The chemical problem at this site on the SpoVG family protein is how to cover a mixed surface. A helix presents small nonpolar side chains alongside an aspartate and lysines, while the neighbouring strands and loops mix greasy patches with polar groups. The binder, a nanobody, has to bury the former without leaving the latter short of partners. Nothing here has been assayed: the structures and all effects on binding are model predictions.

Target sequence: MSIECIKFQSVNKGTFIGYADFYIPKTGLEIYGCQLFQKDGKRWINMPAREYAGEQGEKKYAPHLRYRDPAHKELFNEYALKAIDKKCAELASQSATKPPMEEVPF

Starting nanobody: QVQLVESGGGLVQAGGSLRLSCAASGSISGIRVMGWYRQAPGKQRELVAAISIGGETFYADSVKGRFTISRDNAKNTVYLQMNSLKPGDTAVYYCNLFFLRNNKPLNYWGQGTQVTVSS

Numbering runs sequentially along each chain, with no antibody scheme. Mutations are always in the binder, and "the parent" is the best design so far.

Round 1 tests I53F/N96S/F98Y/N102Q, and predicted binding is greatly diminished. The mutant has no reliable docking arrangement, so only the parent's contacts can be read. There, Phe98 in CDR3 rests against the target's helix at Leu91, Ala92 and Ser95, while the other mutated residues contribute little direct contact. A tyrosine hydroxyl could be costly to bury there, but that mutation is not isolated.

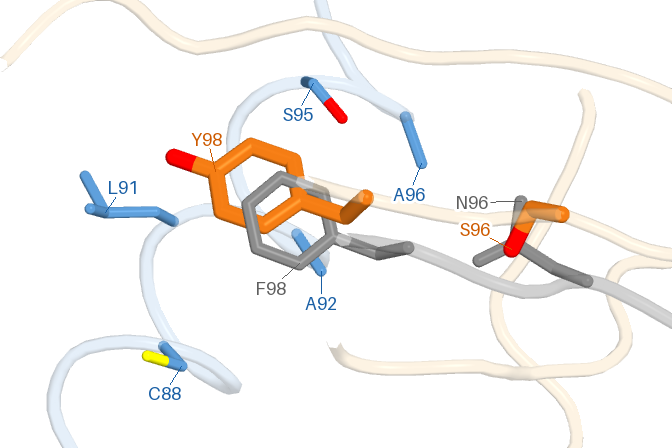
F98Y and N96S near target Leu91, Ala92 and Ser95, with old side chains gray, new ones orange and target residues blue. Throughout, dashed lines are the polar contacts of just the one model drawn; the description keeps to bonds found in a majority of the models.

In round 2, G30Y/S52R/G54H/F98M is predicted to lose heavily to the parent on affinity. The model cannot place it with confidence. Ser52 in CDR2 had hydrogen-bonded to target Asp85, and although arginine complements that charge, it is much longer. Two glycines at the edge of the interface also acquire rings, and Phe98 loses its own.

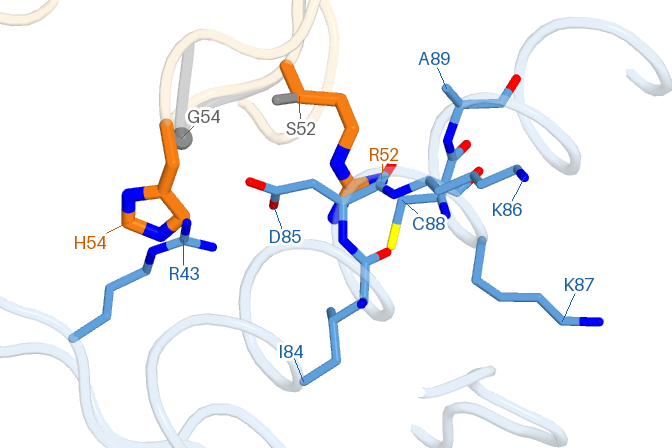
S52R and G54H laid onto the parent's pose, near target Arg43 and Asp85.

If the binder takes on V33T/G54T/N96T/L100F, as in round 3, its engagement will likely be badly impaired. No dependable complex emerges. In the parent, Val33 in CDR1 meets target Cys88 and Ala92, and Leu100 in CDR3 meets target Phe8 while its backbone bonds to Asn12. Added polarity at 33 or bulk at 100 might disturb these contacts.

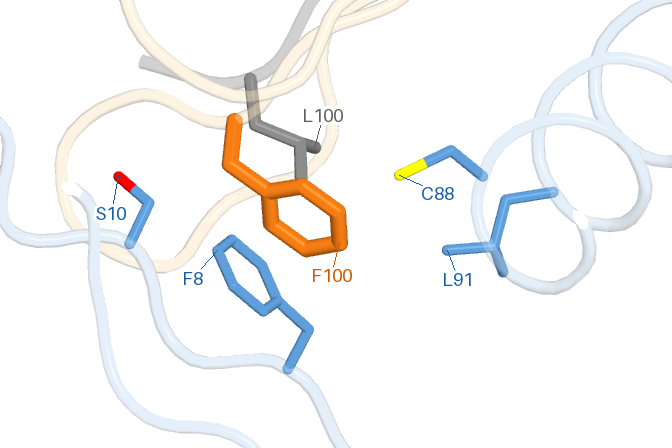
L100F near target Phe8, Ser10 and Leu91.

Round 4 brings F98Y/N107D, and modelled binding drops steeply. The pose is again uncertain. The parent's Asn107 in CDR3 hydrogen-bonds to target Ser95; aspartate keeps the shape but adds charge and cannot donate through its side chain. Either that or the hydroxyl at 98 could be responsible.

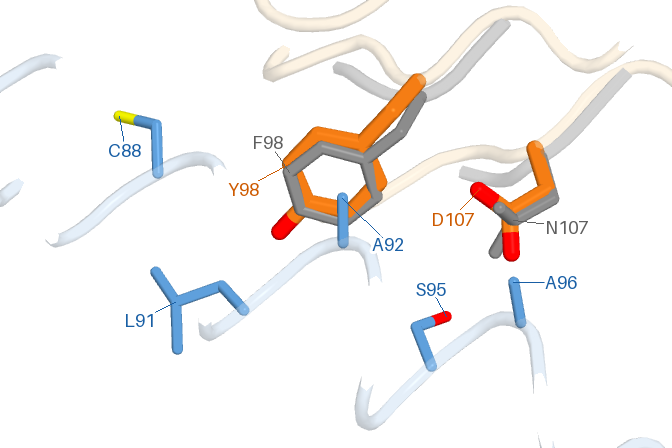
F98Y and N107D laid onto the parent's pose, near target Leu91, Ala92 and Ser95.

Against the parent, round 5's F58W/N96I variant loses badly on predicted affinity. Its placement is unresolved. Phe58 in CDR2 had lain against target Lys86 and Ala89, where an indole may fit poorly. The binder's Asn96 has no lasting target contact, but could matter for loop shape.

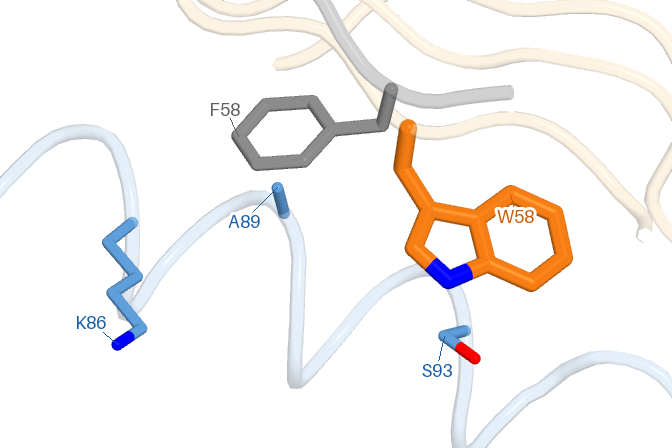
F58W near target Lys86 and Ala89.

With V33F/E56R in round 6, engagement is expected to be severely impaired. The model finds no convincing fit. Phenylalanine may crowd Val33's spot against target Cys88 and Ala92. The other mutation reverses the charge of Glu56 in CDR2, which sits by target Lys82 and Asp85.

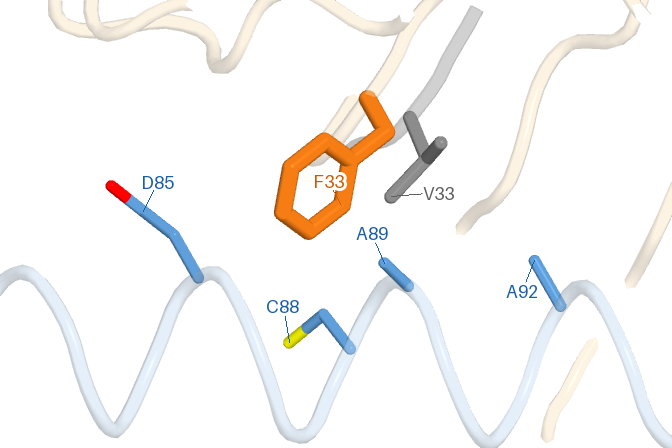
V33F near target Cys88 and Ala92.

Round 7 tries E56D/L100Y, and computed binding is much diminished. There is no trustworthy pose to inspect. Aspartate keeps the charge at binder position 56 but has less reach toward target Lys82, while tyrosine puts a larger, more polar group where Leu100 met target Phe8.

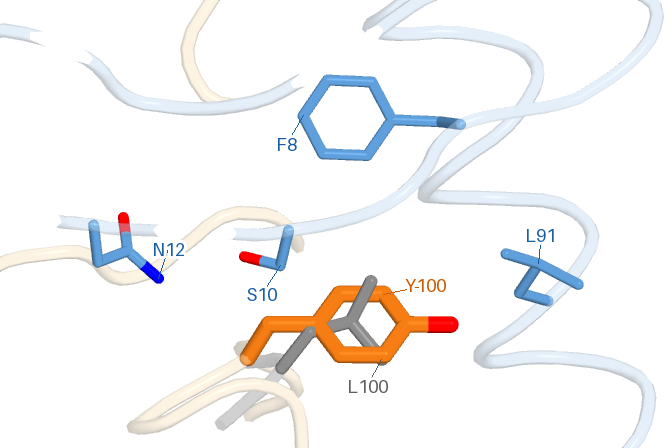
L100Y near target Phe8, Ser10 and Asn12.

In round 8, R32N/L106Q beats the parent on predicted affinity. Neither position, in CDR1 and CDR3 respectively, makes sustained contact with the target before or after, so contacts don't explain the gain. An effect on charge or loop conformation is conceivable. This becomes the parent.

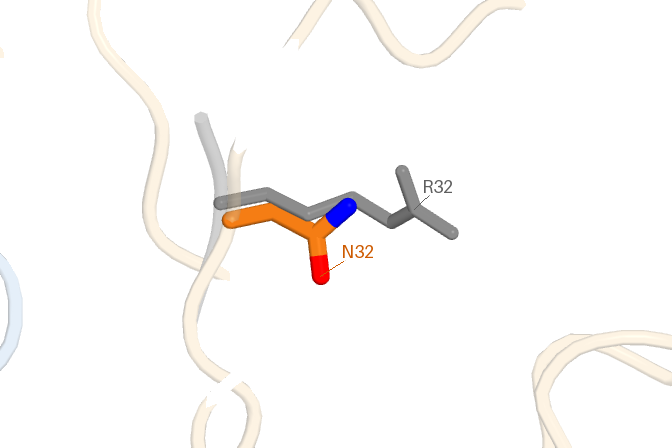
R32N, with no target residue close enough to be drawn.

Give the binder E56K/N103I, as round 9 does, and its engagement will likely be far weaker. Docking becomes unreliable. The parent's Asn103 in CDR3 lies against target Gln9 and hydrogen-bonds with both the backbone and side chain of Ser10. Isoleucine has no polar side-chain atoms to offer, and the binder's Lys56 might repel target Lys82.

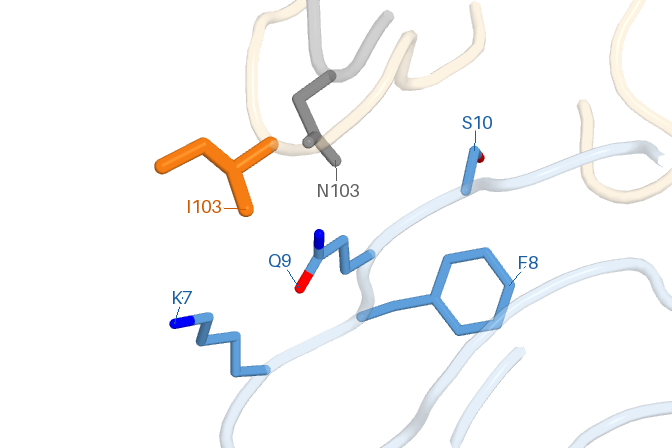
N103I near target Gln9 and Ser10.

Round 10 tests G54K/F98R/L100D/R101Y, and predicted binding collapses. No credible complex forms in the model. Charges replace the binder's Phe98 and Leu100, which had covered target Leu91 and Phe8. Stripping water from charged groups is expensive, so that is a plausible cause, though the other mutations could contribute.

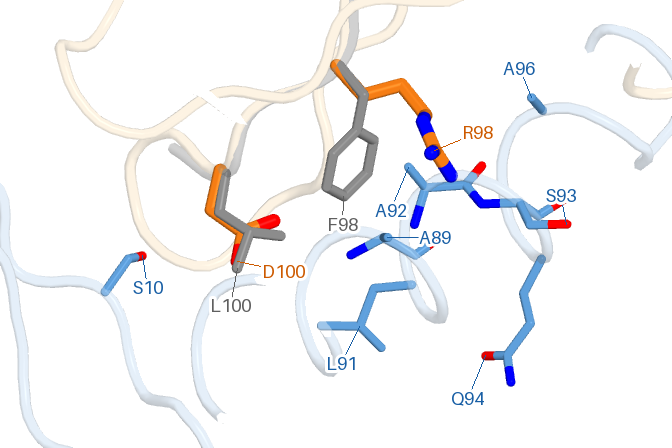
F98R and L100D laid onto the parent's pose, near target Ser10, Leu91 and Ala92.

Round 11's G30D/N103Q variant loses to the parent on modelled affinity. The binder's Gln103 still meets target Gln9 and bonds to the Ser10 backbone, but its other hydrogen bonds to that serine disappear, suggesting that the longer amide fits less well. Asp30 in CDR1 only grazes target Ile17 and Gln38, where glycine grazed Asn12 and Ile17. Elsewhere, binder Ile31 gains contact with target Ile17, and Leu100 loses target Phe8.

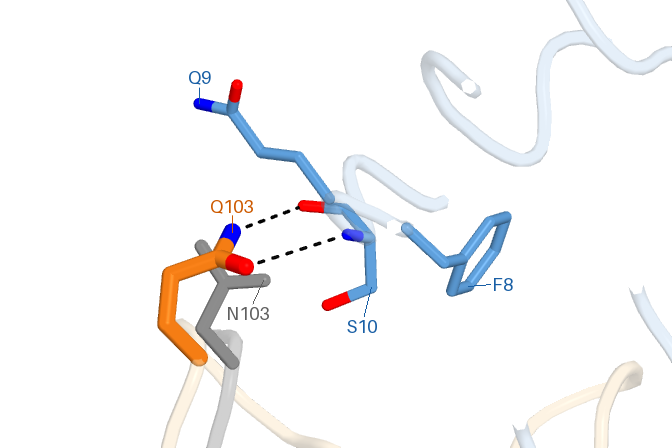
N103Q near target Gln9 and Ser10.

If the binder takes on S52E/I53Y, as in round 12, its engagement will likely be enhanced. In CDR2, Ile53 had only brushed the target, whereas Tyr53 hydrogen-bonds to target Gln38 and leans against Arg43. Glu52 reaches target Ala89, but swaps serine's hydrogen bond for a like charge beside target Asp85. The tyrosine therefore looks the likelier benefit, though it isn't tested alone.

The interface also shifts. Binder Ser29 bonds to target Asn12, and Ile31 and Leu100 pick up target Leu36 and Leu91 respectively. Binder Glu56 leaves target Asp85, and Phe58 leaves target Lys86 and Ala89. Both mutations carry forward.

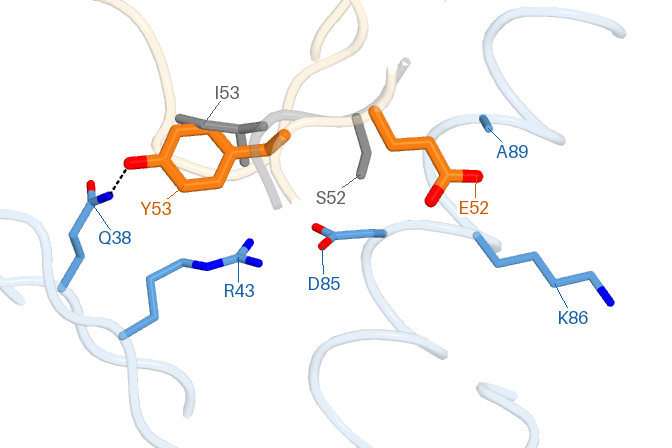
S52E and I53Y near target Gln38, Arg43 and Asp85.

Round 13 introduces S29R/F98K/L100W/N103M, and computed binding is sharply diminished. The pose can't be trusted. The mutations remove the binder side chains that bond to target Asn12 and Ser10, put a charge against the nonpolar helix face and enlarge Leu100 beside target Leu91. Any of these could hurt.

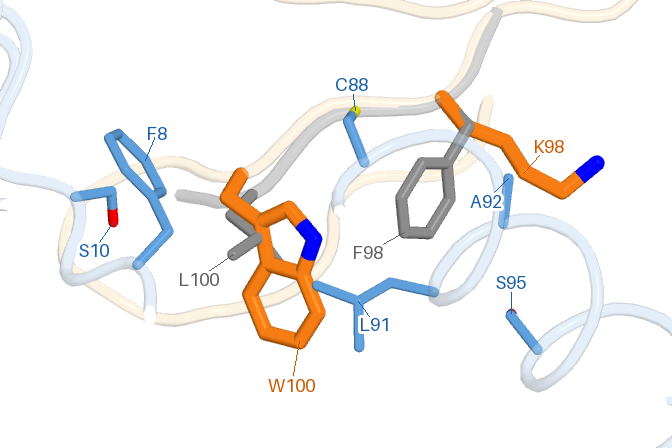
F98K and L100W laid onto the parent's pose, near target Phe8, Cys88 and Leu91.

In round 14, F98N/L100F falls far behind the parent on predicted affinity. Its binding mode is undetermined. The parent's Phe98 spans target Cys88, Leu91, Ala92 and Ser95, a surface that a small amide would probably cover poorly. A ring at binder position 100 does not rescue the design.

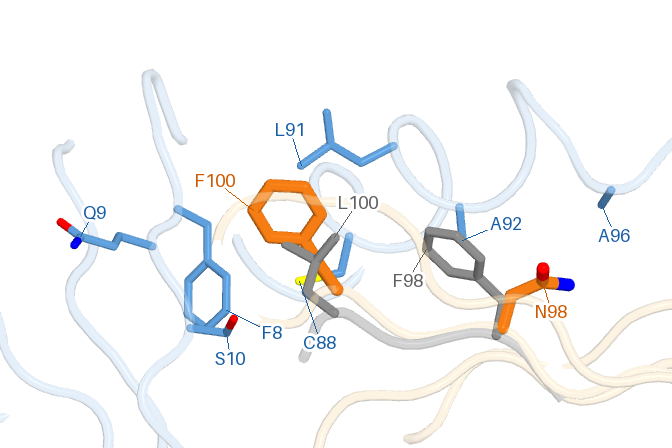
L100F and F98N near target Phe8, Cys88, Leu91 and Ala92.

With G54L/F98W/R101L/N107F in round 15, engagement is expected to suffer greatly. The model settles on no clear orientation. In this parent, Gly54 bonds through its backbone to target Asp85, an approach that a side chain might obstruct. Tryptophan may be too large at 98, and the binder's Phe107 cannot keep the side-chain bond to target Ser95.

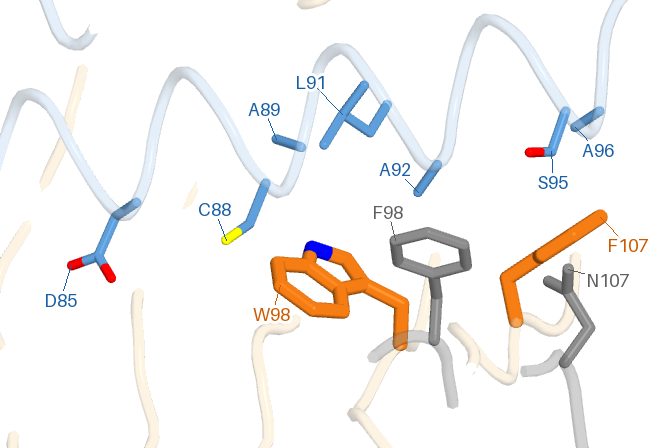
F98W and N107F near target Leu91, Ala92 and Ser95.

Round 16 tries I31S/N107I, and predicted binding is strongly diminished. No firm placement is found. The parent's Ile31 in CDR1 nestles among target Phe8, Leu36, Ile84 and Cys88, bridging strands and helix. Serine would probably leave that greasy patch underfilled, while isoleucine at 107 forfeits the bond to target Ser95.

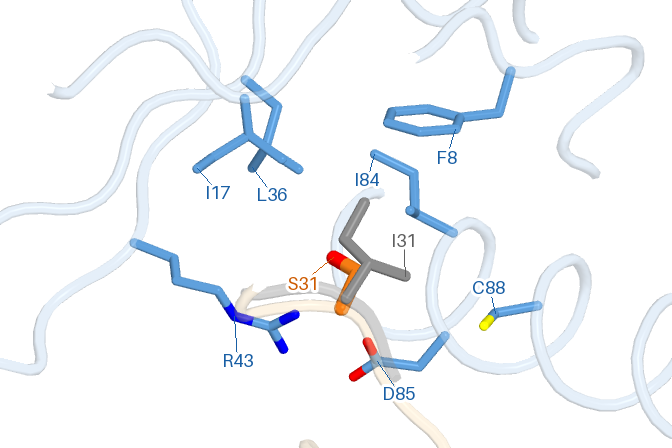
I31S laid onto the parent's pose, near target Phe8, Leu36, Ile84 and Cys88.

Against the parent, round 17's I28F/S29H/V33L/E52S variant wins on predicted affinity. Restoring the binder's Ser52 removes the like-charge pairing and recovers the hydrogen bond to target Asp85. In CDR1, His29 trades serine's bond to target Asn12 for one to the Gly14 backbone, and rests against Asn12 and Ile17. Leu33 keeps target Ala89 and Ala92 but lets go of Cys88, while position 28 stays out of steady contact.

Binder Tyr53 also settles against target Gln38, and Glu56 regains target Lys82 and Asp85. Binder Ile31 loses target Leu36 and Ile84, and Leu100 loses its backbone bond to target Asn12. The credit can't be divided among the mutations, and all are kept.

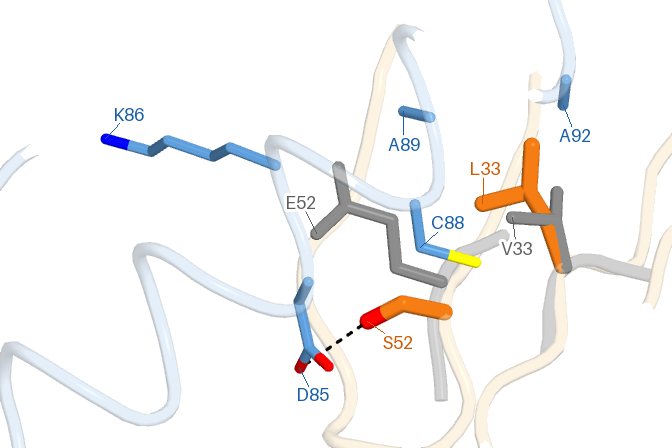
V33L and E52S near target Asp85, Ala89 and Ala92.

That variant is the best overall. It differs from the start by I28F/S29H/R32N/V33L/I53Y/L106Q and is predicted to bind far better, with a confidently modelled interface.

Final nanobody: QVQLVESGGGLVQAGGSLRLSCAASGSFHGINLMGWYRQAPGKQRELVAAISYGGETFYADSVKGRFTISRDNAKNTVYLQMNSLKPGDTAVYYCNLFFLRNNKPQNYWGQGTQVTVSS

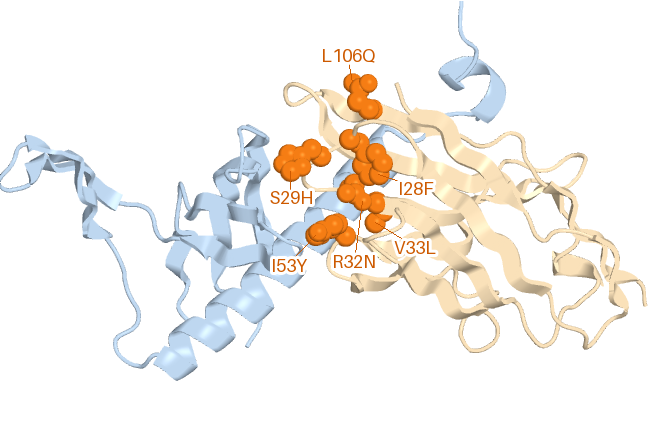
The final complex, with the target pale blue, the binder pale orange and side chains that differ from the start as orange spheres.

The predictions favor a nonpolar centre of well-fitted side chains. The binder's Ile31 and Leu100 cover target Phe8, while Leu33, Phe58 and Phe98 line the helix around target Ala89, Leu91 and Ala92. Around that centre, they favor precise polar partners: Ser52 and the Gly54 backbone for target Asp85, Asn103 for target Ser10, and Asn107 for target Ser95, with Glu56 beside target Lys82. At the rim, polar rings at binder positions 29 and 53 appear useful for reaching the target's Asn12 loop and its Gln38 and Arg43.

They argue against replacing Phe98, Leu100 or Asn103, putting charged or polar groups in the nonpolar centre, or adding a side chain at Gly54. Every such mutation came with others, so treat these as patterns across designs rather than isolated effects.